Researcher: The surface this nanobody covers is mainly a helix near the target's C-terminus, plus nearby residues. The target is the YcgL domain-containing protein IMCC3135_29700 from Gammaproteobacteria: MQCYIYRSSIKDGLYVYLADEDGLERLPEPLRKQLGIPELSMTLDLQPDRKLGQENTQLVLENLESQGFHVQMPRDVEQLLEQIARNAQNKHQGNTGKD

The starting binder is: EVQLVESGGGLVQPGGSLRLSCAASGRTSSIRLMAWYRQAPGKGRELVAGITSGGRIFYADSVKGRFTISRDNAKNTLYLQMNSLRPEDTAVYYCAAIAAVNFDLFDLGEEFRMYWGQGTLVTVSS

Predicted complex (target, then binder):
């Protein structure tokens, strides 16, 4: 599948993957606001066995087929999310911390 | 608001397998990460595995190679395939989600809220 990858001009590390170039105009307004004036970063032939650096290829293909776009979050947001999840654990006996 | 419901727990012999499921409902588009935690009797809650909305996966060292986290985006369902189960895996397993408070933001200033399921008991015993 031919894939067009655009970079946000205002949010470092925010990218959107599209099945066609006309897809930019059809993106949800909140996402379009976060992209600013997006710049084409690359095009590629995205096959199920293609390895992507940050993203899961199967998830990208599913989003492209189901909604016409895929959002790649900034790497530092992904790292923050993992840290939040690790900080939510409690290894000491007697603390249930369910909240 | 996000609701999480776990299923698939039960009694299993050492070396056996179980698959846990967690159905998410509500504002599921705001979810940025889903994870499994567990709490054994008399112990603290520990992270087992997590997966971000971008597909980044991580595991606790104690389960790496034995457990596999996955998710079905179309069904908003998180899975945990547990293989080679040991008695020390006995715990209540909780599904959790980290969701954005303001869905429109994708930056470090974004506020997050954590949601928890009710838990499903896994007992590994001969």
């Amino acid at each position: 599948m031919q894939c067009y990858i655009y970079r946000s001009s205002i949010k470092d590390g925010l990218y959107v993957y599209l099945a066609d170039e006309d897809g930019l105009e059809r993106l949800p307004e909140p996402l379009r606001k976060q992209l600013g004036i997006p710049e084409l970063s690359m095009t590629l032939d995205l096959q199920p066995d293609r390895k992507l650096g940050q993203e899961n290829t199967q998830l990208v293909l599913e989003n492209l087929e189901s909604q016409g776009f895929h959002v790649q979050m900034p790497r530092d947001v992904e790292q923050l999310l993992e840290q939040i999840a690790r900080n939510a654990q409690n290894k000491h006996q007697g603390n249930t911390g369910k909240d | 608001e996000v609701q999480l419901v776990e299923s698939g727990g039960g009694l299993v012999q050492p070396g056996g397998s179980l698959r846990l499921s967690c159905a998410a409902s509500g504002r599921t588009s705001s979810i940025r990460l889903m994870a499994w935690y567990r709490q054994a009797p008399g112990k603290g809650r520990e992270l087992v595995a997590g997966i971000t909305s971008g597909g980044r996966i991580f595991y606790a060292d104690s389960v790496k190679g034995r457990f596999t986290i996955s998710r079905d985006n179309a069904k908003n369902t998180l899975y945990l395939q547990m293989n080679s189960l040991r008695p020390e895996d006995t715990a209540v397993y909780y599904c959790a989600a980290i969701a954005a408070v303001n869905f429109d933001l994708f930056d470090l200033g974004e506020e997050f809220r954590m949601y928890w399921g009710q838990g499903t008991l896994v007992t590994v015993s001969s």

Modeller: All structures and binding outcomes here are computed, not measured. Numbering is sequential along each chain and follows no antibody scheme.

Researcher: How does I98M, in CDR3, affect recognition of the target?

Modeller: Predicted recognition suffers. Binder Ile98 rests against target Ile84 and Ala85. Methionine may fit poorly there, but the variant cannot be placed reliably enough to tell.

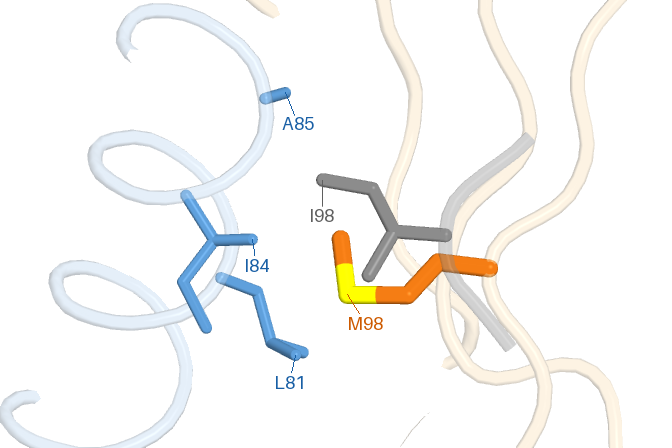
I98M beside target Leu81, Ile84 and Ala85, with the old side chain gray, the new one orange and target residues blue. Throughout, dashed lines are the polar contacts of just the one model drawn; only those that persist from model to model count as bonds in the text.

Researcher: Does L105N reduce the binder's hold?

Modeller: No, the modelled hold is unaffected. Neither side chain makes a lasting target contact here.

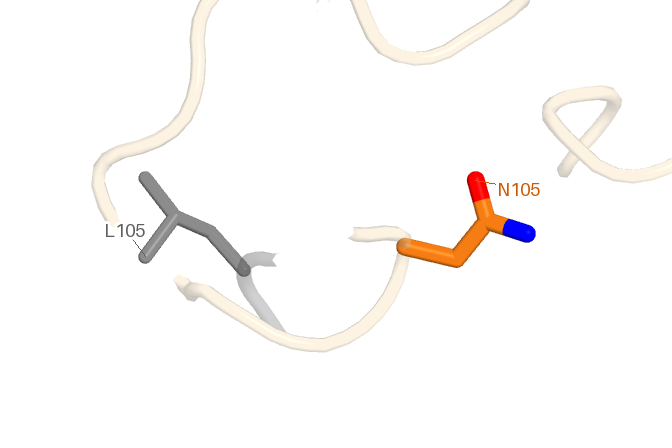
L105N, with the old binder overlaid on the new pose and no target residue nearby.

Researcher: Would ordering F106Y give me a better binder?

Modeller: No, an equivalent one is expected. Phenylalanine only grazes the target, while tyrosine meets target Leu31 and Val71. Binder Asp104 loses target Pro30, perhaps offsetting that.

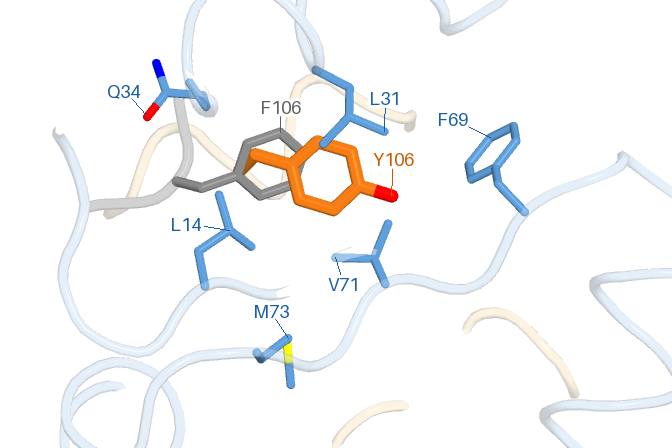
F106Y near target Leu31, Gln34 and Val71.

Researcher: Tell me whether I98V/D104R affects binding.

Modeller: It doesn't appear to in the prediction. Binder Val98 keeps target Ile84 but loses Ala85, and binder Arg104 only brushes target Pro30 and Gln34. The starting design remains the parent sequence, the best so far, on which each trial builds.

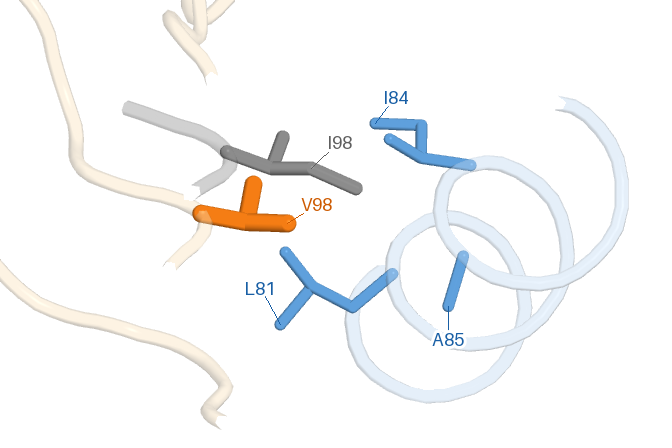
I98V beside target Leu81, Ile84 and Ala85.

Researcher: Is L33F/F103Y predicted to strengthen or weaken binding?

Modeller: To strengthen it, so both substitutions enter the parent sequence. In CDR1, Phe33 covers target Leu81 and Ala85 as leucine does, while binder Tyr103 newly grazes target Pro30. These small changes don't reveal which substitution helps.

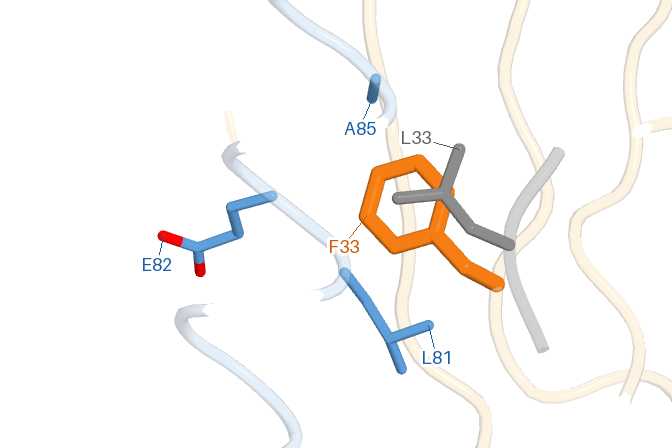
L33F beside target Leu81, Glu82 and Ala85.

Researcher: What does R56K/F106V do to recognition?

Modeller: Predicted recognition suffers, so neither is kept. In the parent sequence, Arg56 forms a salt bridge with target Glu78, and Phe106 lies against target Leu31 and Val71. The variant has no dependable pose, leaving the cause open.

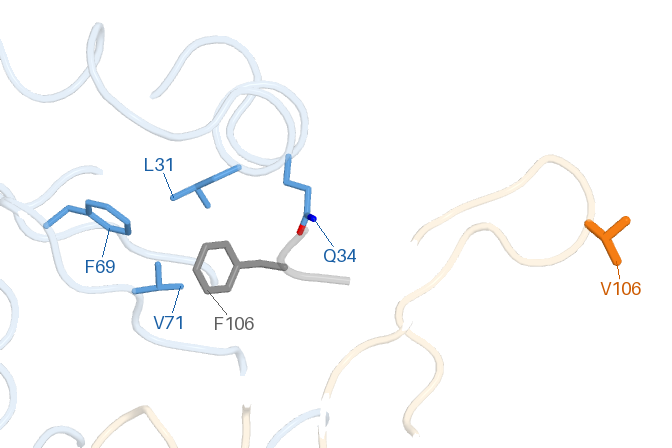
F106V overlaid on the earlier pose, near target Leu31, Gln34, Phe69 and Val71.

Researcher: Does T52M, in CDR2, reduce the hold?

Modeller: No, the modelled hold becomes firmer, and Met52 is carried forward. Threonine hydrogen-bonds to target Glu78. Methionine gives up that bond but spreads across target Met73, Glu78, Leu81 and Glu82. Its flexible, nonpolar chain probably suits the hydrophobic residues and the glutamates' carbon stems.

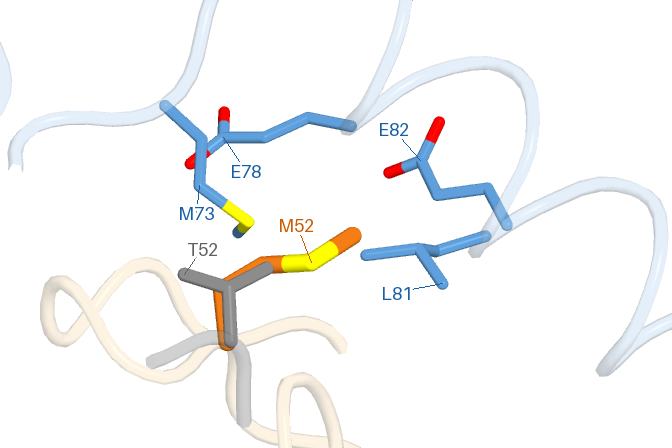
T52M among target Met73, Glu78, Leu81 and Glu82.

Researcher: Would R32G/A100L/D104N give me a better binder?

Modeller: Yes, a better one is predicted, and all three join the parent sequence. Binder Arg32 presses on target Met73 and Leu81, which the new Gly32 and Leu100 only skim. Binder Asn104 gives up aspartate's contacts with target Pro28 and Pro30. Meanwhile, framework Arg71 and Asn73 reach target Leu59. Removing bulk may let the binder settle differently, though this trial isolates no substitution.

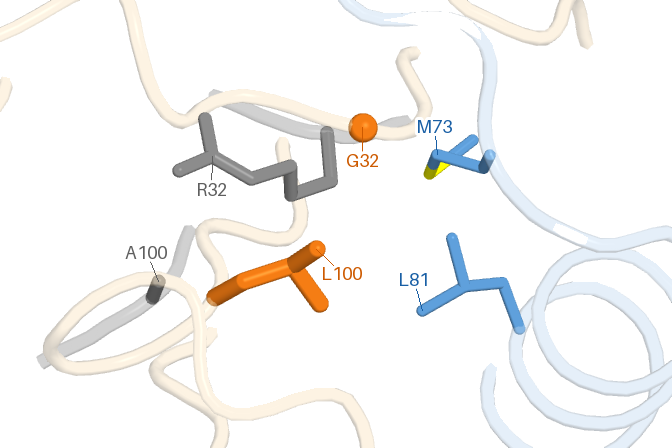
R32G and A100L near target Met73 and Leu81.

Researcher: Tell me whether S53L/G54Y/F58R affects binding.

Modeller: It seems to: predicted binding weakens greatly, and the pose shifts. Binder Gly54's backbone bond to target Asn56 gives way to one from tyrosine to target Val71, and binder Leu53 finds no steady partner. At binder position 58, packing against target Glu82 is replaced by a positive charge near target Arg86, probably repulsive. None is kept.

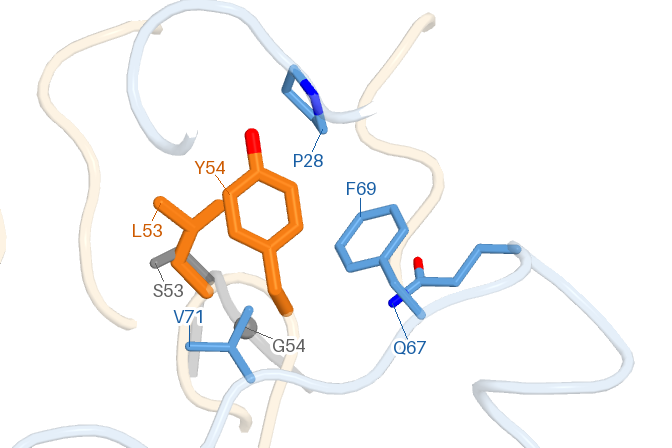
G54Y and S53L, with the old binder overlaid on the new pose, near target Pro28, Gln67, Phe69 and Val71.

Researcher: Is S53E predicted to strengthen or weaken binding?

Modeller: Neither; predicted binding stays about the same, and serine remains. Glutamate trades glancing contacts for a hydrogen bond to target Asn63, which may only repay the cost of shedding water.

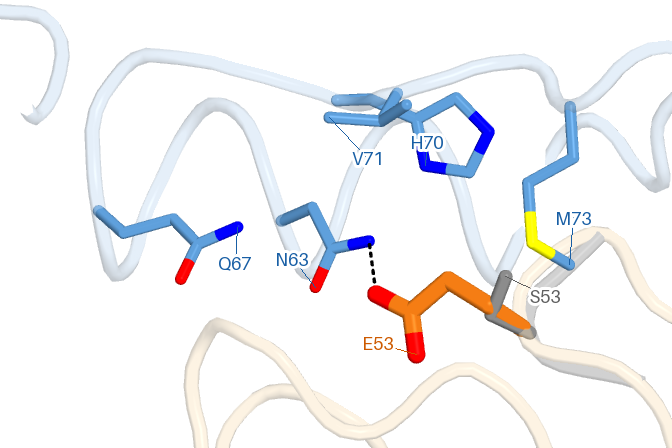
S53E near target Asn63, His70 and Val71.

Researcher: How does F58Y/Y103L affect recognition?

Modeller: Predicted recognition suffers badly, so the parent sequence stands. Binder Tyr58 loses phenylalanine's contact with target Glu82. Binder Tyr103 by now covers target Pro28, Pro30 and Leu31; leucine loses Pro28 while gaining target Gln34. Either substitution could be responsible.

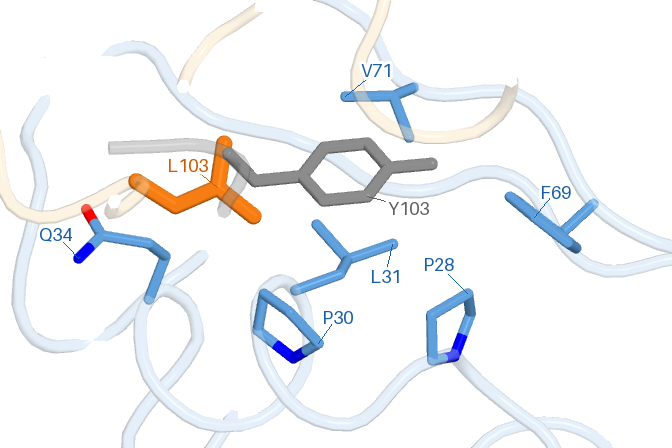
Y103L near target Pro28, Pro30, Leu31 and Gln34.

Researcher: Does F33L reduce the hold?

Modeller: No, the computed hold becomes firmer, and leucine returns to the parent sequence. It keeps target Leu81 and releases Ala85, while binder Arg56 gains a hydrogen bond to target Glu78's backbone. The smaller residue may seat the helix better. This hints that F103Y drives the earlier paired gain, though the surrounding sequence now differs.

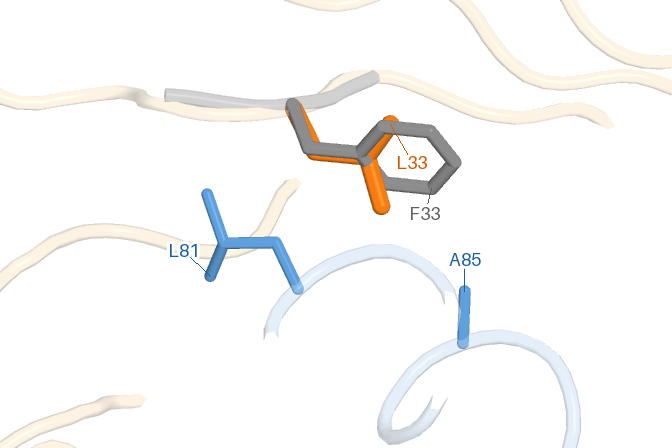
F33L beside target Leu81 and Ala85.

Researcher: Would ordering A99G give me a better binder?

Modeller: No, an equivalent one is expected, so alanine stays. Neither residue engages the target steadily.

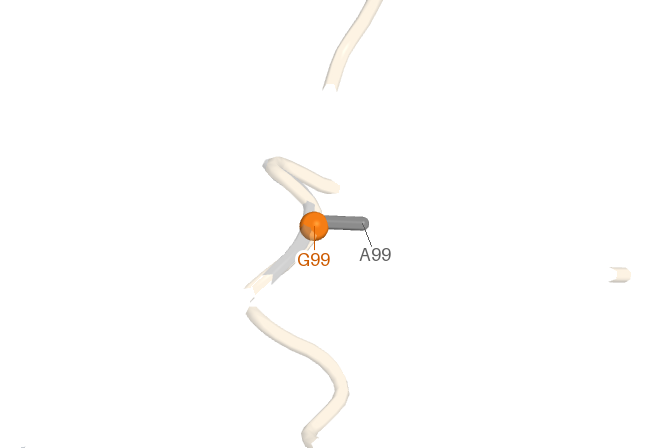
A99G, with no target residue close enough to draw.

Researcher: Tell me whether L105W/E110H/F112M affects binding.

Modeller: It doesn't appear to in the prediction, and none is adopted. Binder Leu105 now touches target Lys11, Leu14 and Val77, and tryptophan adds Val71, Met73 and Pro74. Binder position 110 stays free, and Met112 keeps target Ile84. Losses elsewhere, including binder Tyr103's contact with target Pro28, may cancel the extra packing.

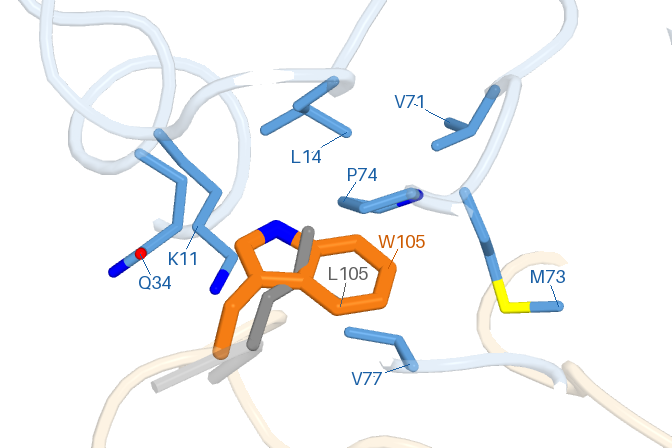
L105W among target Lys11, Leu14, Val71, Met73, Pro74 and Val77.

Researcher: Is Y103G predicted to strengthen or weaken binding?

Modeller: To weaken it greatly, so tyrosine stays. Its packing against target Pro28, Pro30 and Leu31 shrinks to a faint touch on Pro30. The pose shifts, and the framework loses target Leu59. The ring probably anchors CDR3 on this nonpolar patch, and glycine may also loosen the loop.

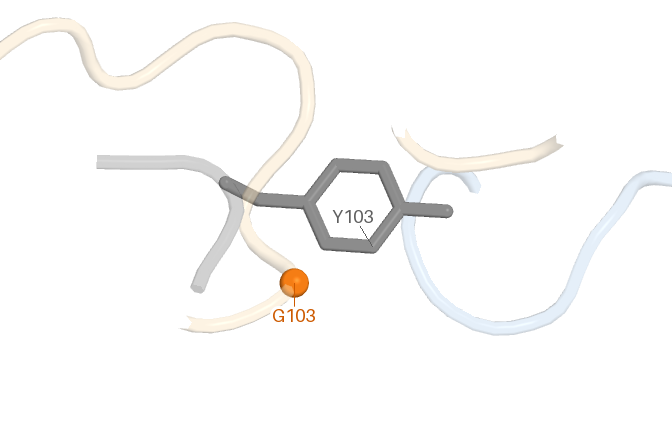
Y103G, with the old binder overlaid on the new pose and no target residue nearby.

Researcher: What does M52T/N102G/N104L do to recognition?

Modeller: Predicted recognition suffers severely, and all three are dropped. Binder Thr52 keeps target Glu78 but loses Leu81 and Glu82, and binder Gly102 loses target Pro30, although binder Leu104 gains target Leu14 and Met73. That fits methionine's earlier benefit without singling out a cause.

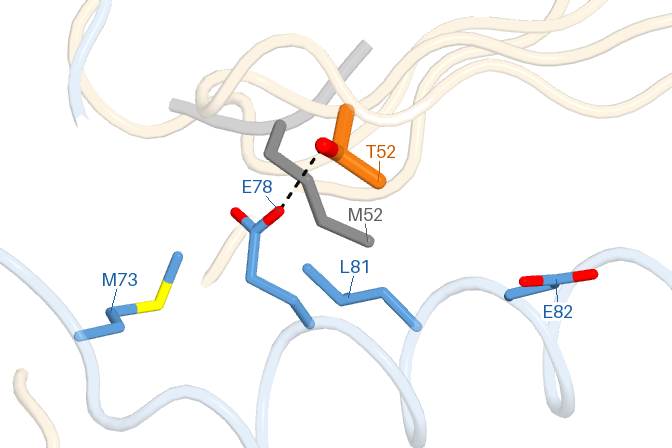
M52T among target Met73, Glu78, Leu81 and Glu82.

Researcher: Does G32R reduce the hold?

Modeller: Yes, the modelled hold is greatly reduced. Arginine, like glycine, only skims target Met73 and Leu81, but the pose shifts and binder Gly54 loses its backbone bond to target Asn56. Glycine's value at position 32 seems to be the room it leaves.

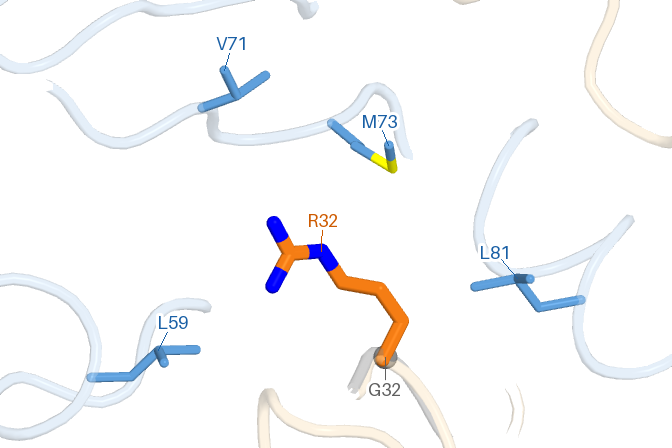
G32R, with the old binder overlaid on the new pose, near target Leu59, Val71, Met73 and Leu81.

Researcher: Which design is best overall?

Modeller: The one carrying R32G/T52M/A100L/F103Y/D104N, with a confidently modelled interface and far better predicted binding than the start: EVQLVESGGGLVQPGGSLRLSCAASGRTSSIGLMAWYRQAPGKGRELVAGIMSGGRIFYADSVKGRFTISRDNAKNTLYLQMNSLRPEDTAVYYCAAIALVNYNLFDLGEEFRMYWGQGTLVTVSS

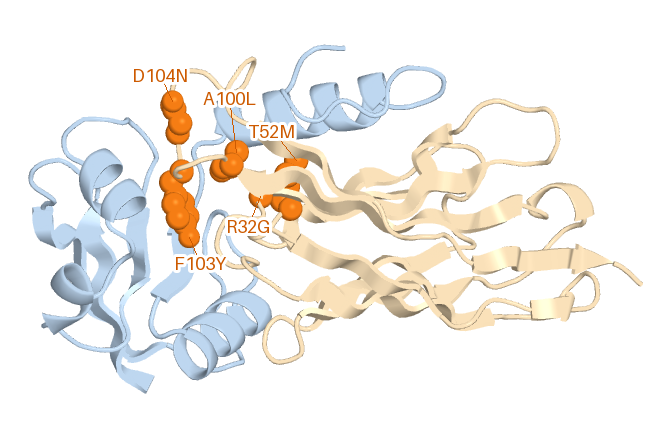
The final complex, with the target pale blue, the binder pale orange and side chains that differ from the start as orange spheres.

Researcher: What does this target want from a binder?

Modeller: The predictions favor nonpolar cover for the target helix from Glu78 to Ala88, especially a long, flexible methionine at binder position 52, with branched Leu33 and Ile98. Binder Phe58 lies against target Glu82, binder Arg56 pairs with target Glu78 and Glu82, and framework Tyr37, Arg45 and Leu47 hydrogen-bond around the helix's end. They also favor an aromatic residue at binder position 103 against target Pro28, Pro30 and Leu31, and glycine at binder position 32.

In the binder, they disfavor Arg32, Met98 and Gly103. Variants altering Gly54, Arg56 or Phe58 also fare worse, though always alongside other substitutions. Extra contacts at binder positions 53, 105 and 106 bring no predicted gain.